Designing a minibinder for an Entamoeba 5-nitroimidazole resistance protein

The target is a 5-nitroimidazole antibiotic resistance protein from Entamoeba, or possibly one domain of it. Its site combines a helical face, rich in methionine, isoleucine and lysine, with neighbouring strands and loops.

Target sequence: MNYTTSCITRKNSEIEETRAIEIIKNGEYGFMAMVDEESNSGYGVPINYAFDGIQNLYFHGGNGKKIKILKKNPKVSFTVVGKTCIVPEQFTDHYESVMCFGTICFDLSQEEKIKGIELIIDKYSSEYKEKGMKMVGSAVEKMSVYKLVINSFSGKVNK

Starting binder, with 63 residues and three helices: SKMTDAEFDAFVQSEKFQEIADAAAYRADNAEDDDDLMDKNSPLTLLFRAVADYIEEWEEQNQ

Predicted structure:
């Protein structure tokens, strides 16, 4: 599933890869884990995202501690949790999750910023897309957009 | 009455819209909170909410 961006699919991998892609596409938010080099510790935040269907996750956010950390070390993991259900009588958790690994990229062109924001609007506010894109088009230079370029990903399911 | 598509197009090209967008961008860029789920400080939430409020007030004044 994390085979080069060329993504050669086999029958069993297609089913698993297709499900992992669905989880990434449909997830409401994910967890970005990063290395805080100043404290030599992990740092992580829950964050909304939009997937381009190929290998990029787009984010629209302001400044903060994560941005300072990422500008120093842009390598991250990004986890999307799917369905979960505790089954107490079996002492188990039925779950779905996908973990992505890749690099954060800043300094997107205005064209790529607009594309990333369009994906975000399509995911979270599609009924307002036409007016939303007009507003964004008039304000794009004022907005911060960055992306995660996924190098590899894997899905894990229990049932 | 409701804002027409032409009035909305004029609004998004106006100085008033740029003031609203500047304020939303400033608040988003200066948020200290790293929780970037769509909340009151999210860039899109700030912009969409401020525009919705402006349109509502505009429509009330054009009754």
């Amino acid at each position: 599933m994390n085979y080069t961006t060329s993504c050669i699919t086999r029958k069993n991998s297609e089913i698993e890869e297709t499900r992992a892609i669905e989880i990434i596409k449909n997830g409401e938010y994910g967890f970005m884990a990063m290395v805080d080099e100043e404290s030599n510790s992990g740092y992580g935040v829950p964050i909304n995202y939009a997937f381009d269907g190929i290998q990029n996750l787009y984010f629209h956010g302001g400044n903060g501690k994560k941005i300072k950390i990422l500008k120093k070390n842009p390598k991250v993991s990004f986890t999307v949790v799917g369905k979960t259900c505790i089954v107490p009588e079996q002492f188990t958790d039925h779950y779905e999750s996908v973990m992505c690994f890749g690099t954060i990229c800043f300094d997107l062109s205005q064209e790529e910023k607009i594309k990333g924001i369009e994906l975000i609007i399509d995911k979270y506010s599609s009924e307002y897309k036409e007016k939303g894109m007009k507003m964004v088009g008039s304000a794009v230079e004022k907005m911060s957009v960055y992306k995660l370029v996924i190098n590899s990903f894997s899905g894990k399911v229990n049932k | 009455s409701k804002m027409t598509d032409a009035e909305f197009d004029a609004f998004v090209q106006s100085e008033k819209f740029q003031e609203i967008a500047d304020a939303a961008a400033y608040r988003a860029d200066n948020a200290e909170d790293d929780d970037d789920l769509m909340d009151k400080n999210s860039p899109l939430t700030l912009l969409f909410r401020a525009v919705a409020d402006y349109i509502e007030e505009w429509e009330e004044q054009n009754q």

All structures here are computed, and every outcome reflects a prediction about the interface rather than a measured affinity. Each variant alters the baseline, the best binder so far, and substituted positions always belong to the binder.

Problem. Binder L44, in the third helix, rests against target H60. What does L to H at position 44 do?

Solution. By the model, binding is about as likely as before, and leucine stays. Histidine touches target H60 and M143, while the binder's M38 backbone loses its hydrogen bond to target N48. Gain and loss may cancel.

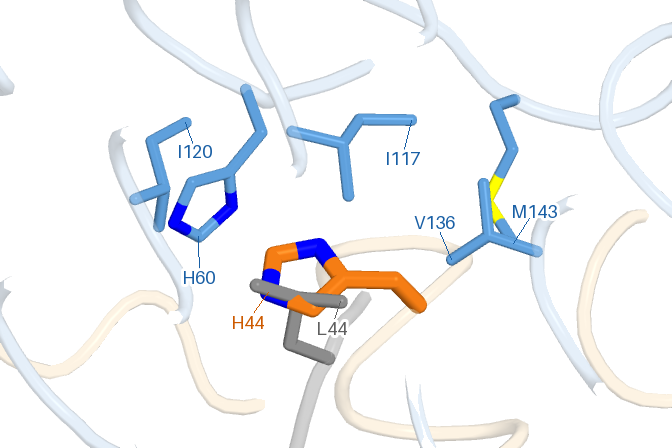
L to H at position 44 is shown near target H60, I117 and M143, with the old side chain gray, the new one orange and target residues blue. Only one of the repeated predictions is pictured each time, with dashes for its possible hydrogen bonds; the discussion ignores those that don't recur across predictions.

Problem. Binder loop residue L37 touches target Y29, P46, I47 and N48, and binder P43, in the third helix, touches target G61. What follows from L to P at position 37 with P to S at position 43?

Solution. The variant is more likely to bind, by the model, and becomes the baseline. Binder P37 lies against target P46 and makes a backbone-to-backbone hydrogen bond with target N48, while the serine hydrogen-bonds to the target's S144 backbone. Proline may hold the loop in a suitable shape, though this pair cannot separate the effects.

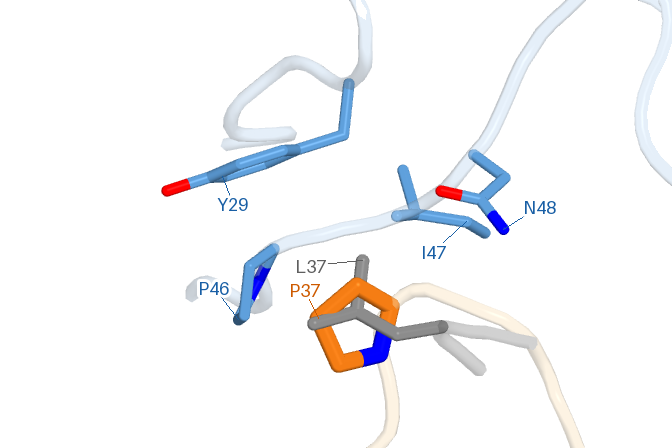
L to P at position 37 is shown beside target Y29, P46, I47 and N48.

Problem. Binder T45, in the third helix, only grazes target H60. How does T to S at position 45 fare?

Solution. The predicted chance of binding hardly moves, so threonine stays. Serine grazes the same histidine, suggesting that the missing methyl group contributes little.

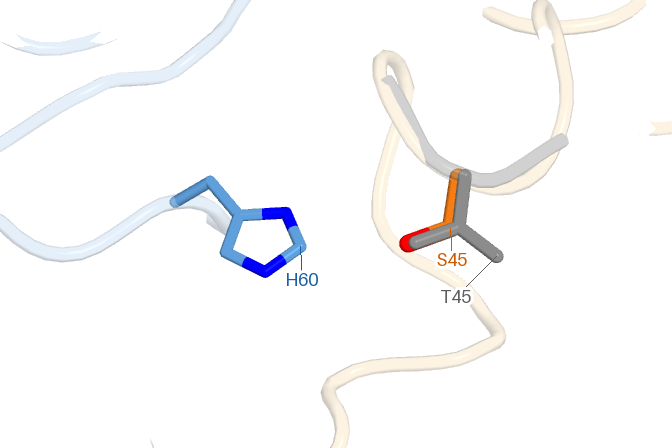
T to S at position 45 is shown near target H60.

Problem. Binder S43 hydrogen-bonds to the target's S144 backbone. What about S to P at position 43, which restores the original residue?

Solution. The model finds binding more likely, and proline is kept. It nestles against target M143 and S144, binder L47 reaches target M143, and binder D39 gains a salt bridge to target K66. Proline probably suits both the helix start and the nonpolar methionine. This baseline differs from the starting design only at position 37, so that substitution accounts for the net gain.

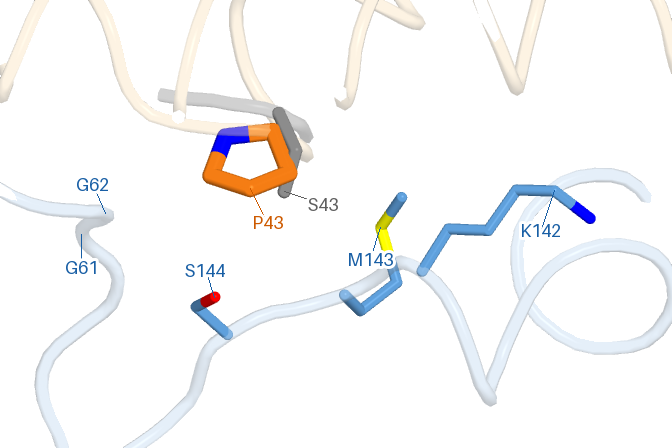
S to P at position 43 is shown with target G61, M143 and S144.

Problem. Binder A25, in the second helix, brushes target K142, while binder D36 in the loop now has no stable contact. What comes of A to K at position 25 with D to E at position 36?

Solution. Binding is neither more nor less likely by the model, and neither substitution is kept. The lysine lies against target K142 and the glutamate skims target P46. Like charges may offset the added packing.

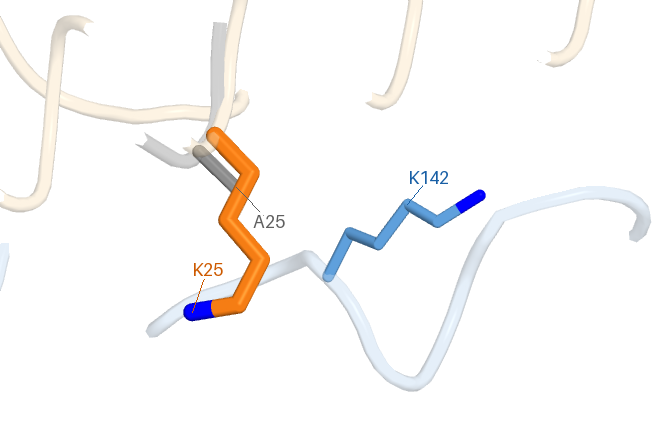
A to K at position 25 is shown beside target K142.

Problem. In the first helix, binder V12 touches target M135, and its backbone hydrogen-bonds to target S138. In the second, binder A21 touches target K142, while binder A25 and D29 graze target K142 and N63 respectively. What happens with V to I at position 12, A to S at positions 21 and 25, and D to A at position 29?

Solution. This variant is less likely to bind, by the model, and is dropped. Both serines contact target K142, and the alanine backbone bonds to target N63. Isoleucine retains target M135 but loses the bond to S138, and contacts to target A139 and M143 disappear elsewhere. The helices may sit less snugly, but no single substitution can be blamed.

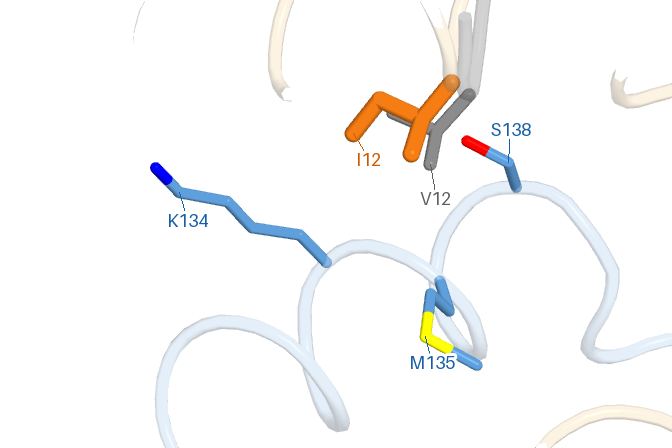
V to I at position 12 is shown with target K134, M135 and S138.

Problem. Binder D9, in the first helix, forms a salt bridge with target K134, and binder P37 meets target P46 and N48. How does D to N at position 9 with P to S at position 37 compare?

Solution. Predicted binding is about equally likely, so the baseline stands. Asparagine hydrogen-bonds to target K134, and serine keeps target P46 but loses the bonding to N48. New hydrogen bonds between binder D36 and target K66 may compensate.

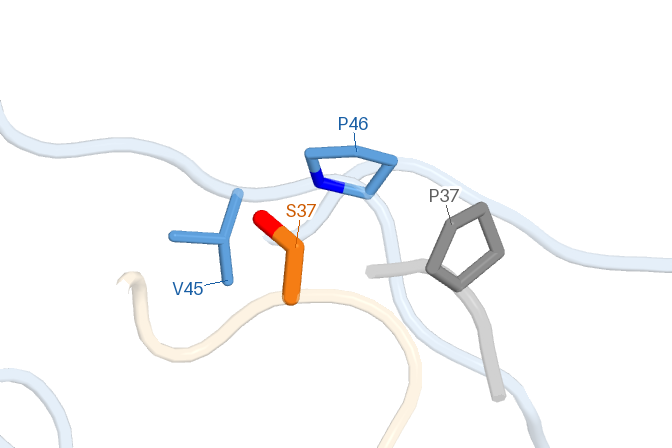
P to S at position 37 is shown near target V45 and P46, with the old binder laid onto the new pose.

Problem. Binder A31, in the loop, lightly brushes target N63. What does A to S at position 31 bring?

Solution. The modelled likelihood of binding is essentially unchanged, and alanine stays. Serine also just brushes target N63, so its hydroxyl apparently finds no useful partner. Binder D33 loses its packing against target G64 at no evident cost.

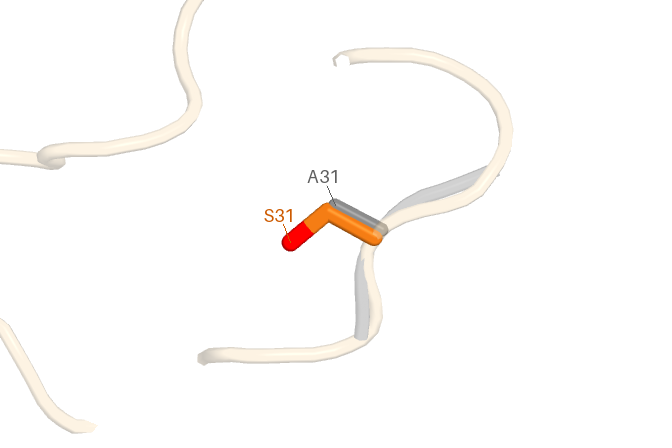
A to S at position 31 is shown with no target residue close enough to draw.

Problem. Binder D39, in the loop, touches target H60 and pairs with the charge of target K66. Binder D29, D35 and T45 make only glancing contacts. What results from D to E at position 29, D to G at position 35, D to T at position 39 and T to S at position 45?

Solution. Binding becomes more likely, by the model, and all four are carried forward. Threonine trades the salt bridge for packing against target I47 and hydrogen bonds to the backbone and side chain of target H60. The glutamate's backbone bonds to target N63, while the glycine and serine remain peripheral. Threonine's methyl and hydroxyl plausibly suit this mixed surface, and glycine may ease the turn, but the credit belongs to the group.

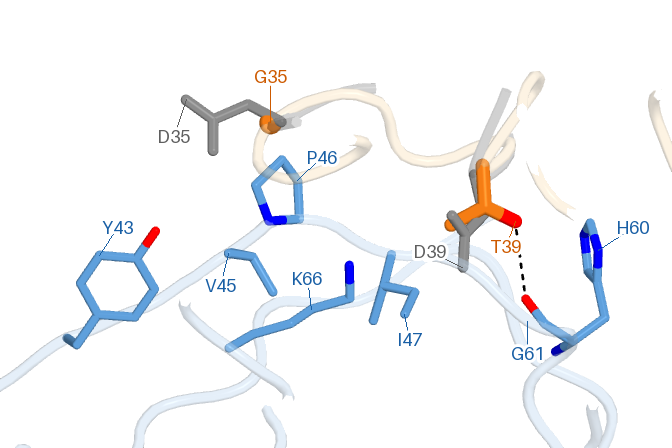
D to T at position 39 and D to G at position 35 are shown with target P46, I47, H60 and K66.

Problem. Binder L44 now sits against target H60, I117 and M143. What is the effect of L to I at position 44?

Solution. The model makes this variant less likely to bind, and leucine remains. Isoleucine touches the same residues, so the contacts do not explain the result. Its branch near the backbone may suit the helix less well.

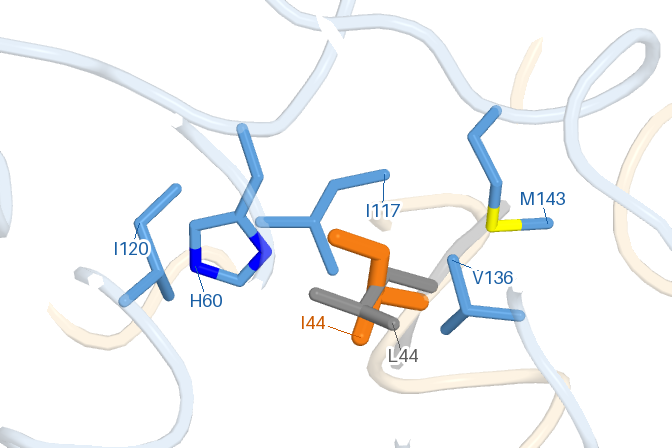
L to I at position 44 is shown among target H60, I117 and M143.

Problem. Binder F8, in the first helix, lies across target K131, K134 and M135. Binder V12 meets target M135 and S138, binder A21 meets target K142, and binder E32 skims the target's N63 loop. What about F to Y at position 8, V to L at position 12, A to E at position 21 and E to T at position 32?

Solution. By the model, the variant is far less likely to bind and is discarded. Tyrosine bonds to the target's K131 backbone but leaves M135. Leucine touches target K134 and M135, glutamate touches target A139 and K142, and threonine finds no lasting partner. Hydrogen bonds to target S138 are lost, perhaps because the larger side chains together displace the helices.

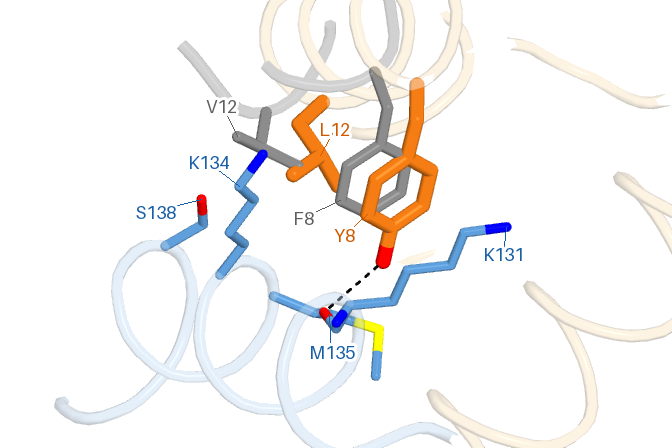
F to Y at position 8 and V to L at position 12 are shown with target K131, K134, M135 and S138.

Problem. Binder D22, in the second helix, lies against target K142 in a salt bridge. How does D to Y at position 22 fare?

Solution. Predicted binding is much less likely, so aspartate stays. Tyrosine still touches the lysine but cannot complement its charge, which probably matters here. Binder A21, P43 and L44 also lose some packing.

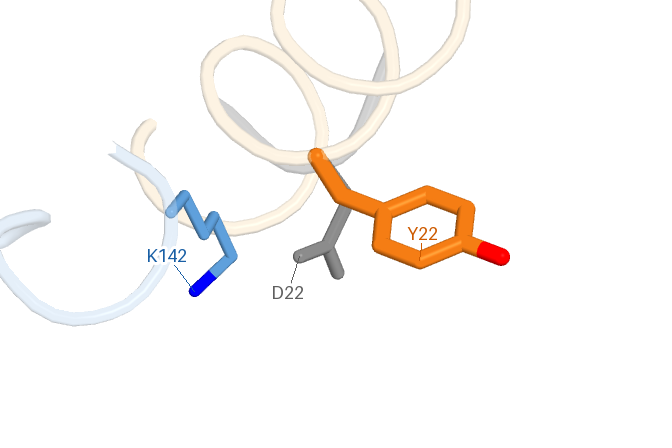
D to Y at position 22 is shown beside target K142.

Problem. Binder E29, in the second helix, hydrogen-bonds through its backbone to target N63. What does E to L at position 29 do?

Solution. The model finds binding far less likely, and glutamate is retained. The backbone bond survives, but binder P43 loses target S144 and binder L47 loses target M135 and M143. The local contact offers no explanation, though the third helix may be disturbed indirectly.

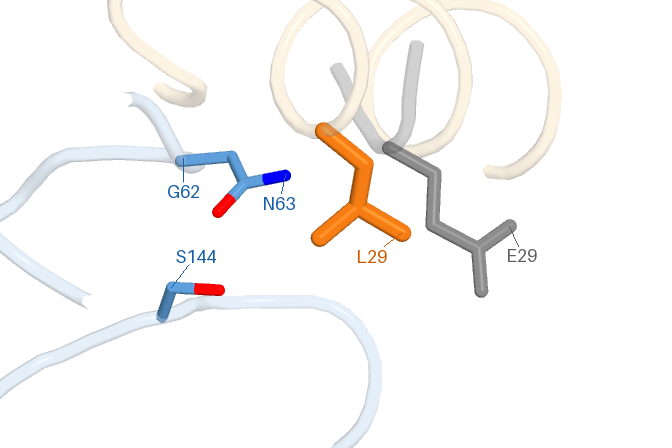
E to L at position 29 is shown near target G62, N63 and S144.

Problem. Binder D5, in the first helix, grazes target K131, while binder F8, A21 and L44 rest near target M135, K142 and H60 respectively. What follows from D to R at position 5, F to W at position 8, A to G at position 21 and L to Q at position 44?

Solution. This variant is far less likely to bind, by the model, and is set aside. It cannot be placed reliably on the target, so its contacts are unknown. A bulkier ring, a helix-loosening glycine and a polar group in a largely nonpolar patch could each contribute.

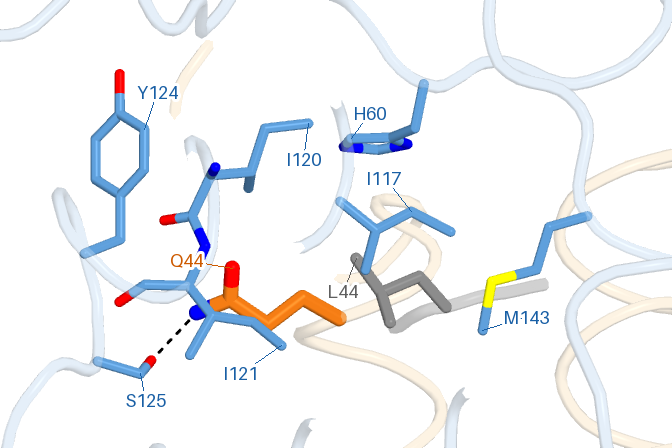
L to Q at position 44 is shown with target H60, I117, I121 and M143.

Problem. Binder D33, in the loop, bonds backbone to backbone with target N63, and binder L47, in the third helix, touches target M135 and M143. What happens with D to L at position 33 and L to F at position 47?

Solution. The computed likelihood of binding falls sharply, and the baseline holds. Phenylalanine keeps both methionines and adds target A139, but the new leucine has no stable contact and binder P37 loses its backbone bond to target N48. Lost loop anchoring may outweigh the added packing.

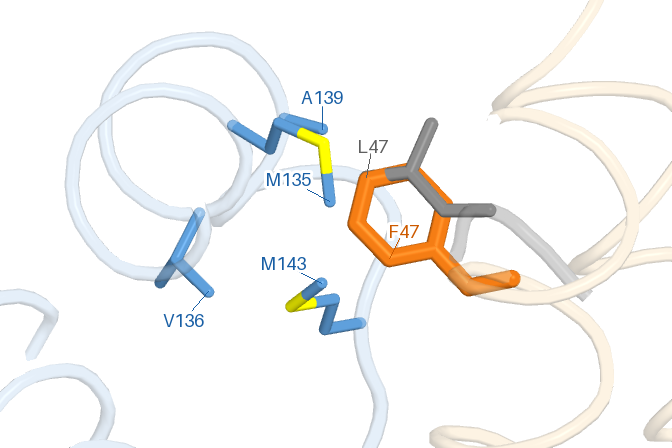
L to F at position 47 is shown with target M135, V136, A139 and M143.

Problem. Binder G35 skims target V45 and P46, and binder L44 contacts target H60, I117 and M143. What comes of G to A at position 35 with L to R at position 44?

Solution. Binding is much less likely, by the model, and both are dropped. The binder shifts on the target, with alanine grazing target P46 and arginine finding no steady partner. A long, charged side chain probably fits this patch poorly, though alanine may also strain the loop.

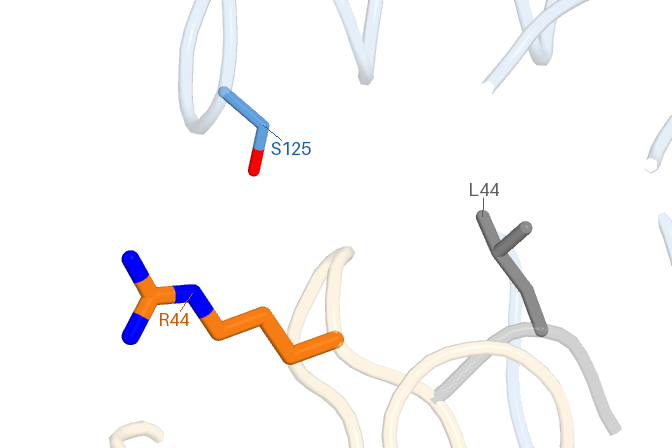
L to R at position 44 is shown near target S125, with the old binder laid onto the new pose.

Problem. Binder F48, in the third helix, lies against target I121, G132 and M135. Binder P37 bonds to target N48, binder S45 grazes target H60, and binder L47 spans target M135 and M143. How about P to E at position 37, S to T at position 45, L to Y at position 47 and F to I at position 48?

Solution. The model rates the variant far less likely to bind, so none is kept. Tyrosine touches target A139 and M143 and bonds to the target's K142 backbone, but glutamate and threonine make no lasting contact, and isoleucine scarcely reaches target M135. Losing both loop and aromatic contacts probably contributes.

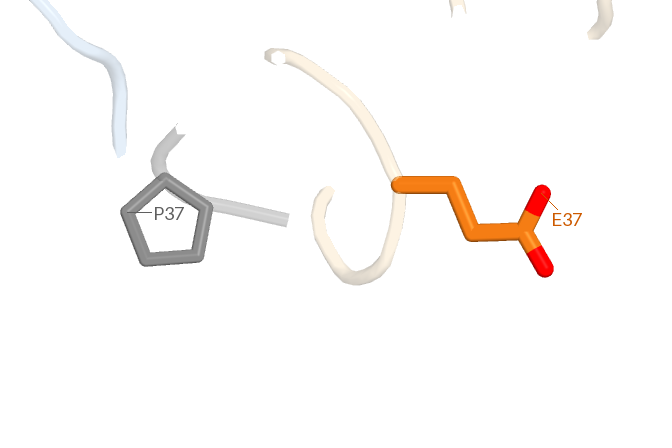
P to E at position 37 is shown with the old binder laid onto the new pose and no target residue close enough to draw.

Problem. With the ring of binder F48 against target I121, G132 and M135, what does F to Q at position 48 do alone?

Solution. Binding is far less likely, by the model, and phenylalanine stays. Glutamine only brushes target M135, and binder V12 and P43 lose packing too. A flexible amide seems unable to replace a broad nonpolar ring here.

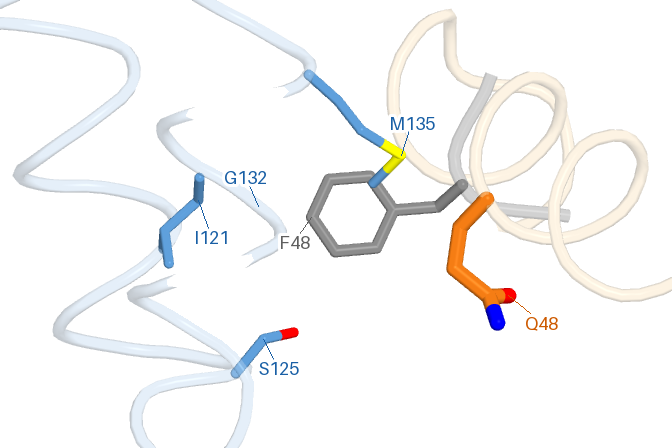
F to Q at position 48 is shown with target I121, S125, G132 and M135.

The best design carries D to E at position 29, D to G at position 35, L to P at position 37, D to T at position 39 and T to S at position 45. By the model, it is far more likely to bind than the start, and its interface is predicted with confidence.

Final sequence: SKMTDAEFDAFVQSEKFQEIADAAAYRAENAEDDGDPMTKNSPLSLLFRAVADYIEEWEEQNQ

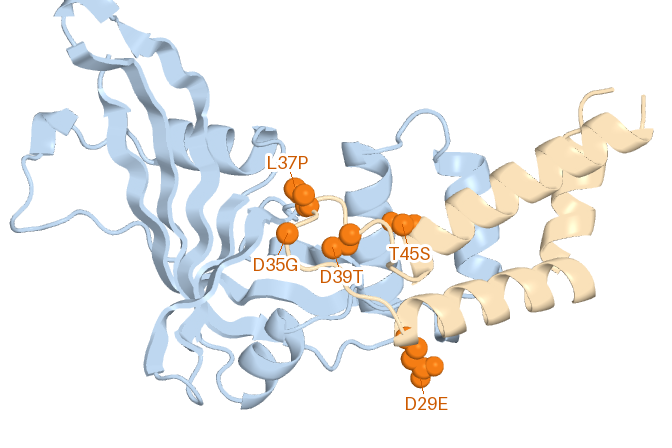
The final complex is shown with the target pale blue, the binder pale orange and the side chains that differ from the start as orange spheres.

What does this target want? The predictions favor nonpolar side chains around target M135, supplied by binder F8, V12, F17, L47, F48 and V51, with the most direct evidence for phenylalanine at position 48. Beside target M143, they favor proline at binder position 43 and leucine at 44, where histidine is tolerated but isoleucine fares worse. They also favor aspartate at binder position 22, facing target K142, and glutamate over leucine at position 29.

In the loop, the favored design sets binder P37 against target P46 and N48, binder T39 against target I47 and H60, and binder D33 and D34 along target N63 to K66, although D34 is never varied. The predictions argue against removing the salt bridge at binder position 22 or the ring at 48. More tentatively, since the evidence comes from combined substitutions, they disfavor charge at binder position 44 and extra bulk at positions 8 and 12.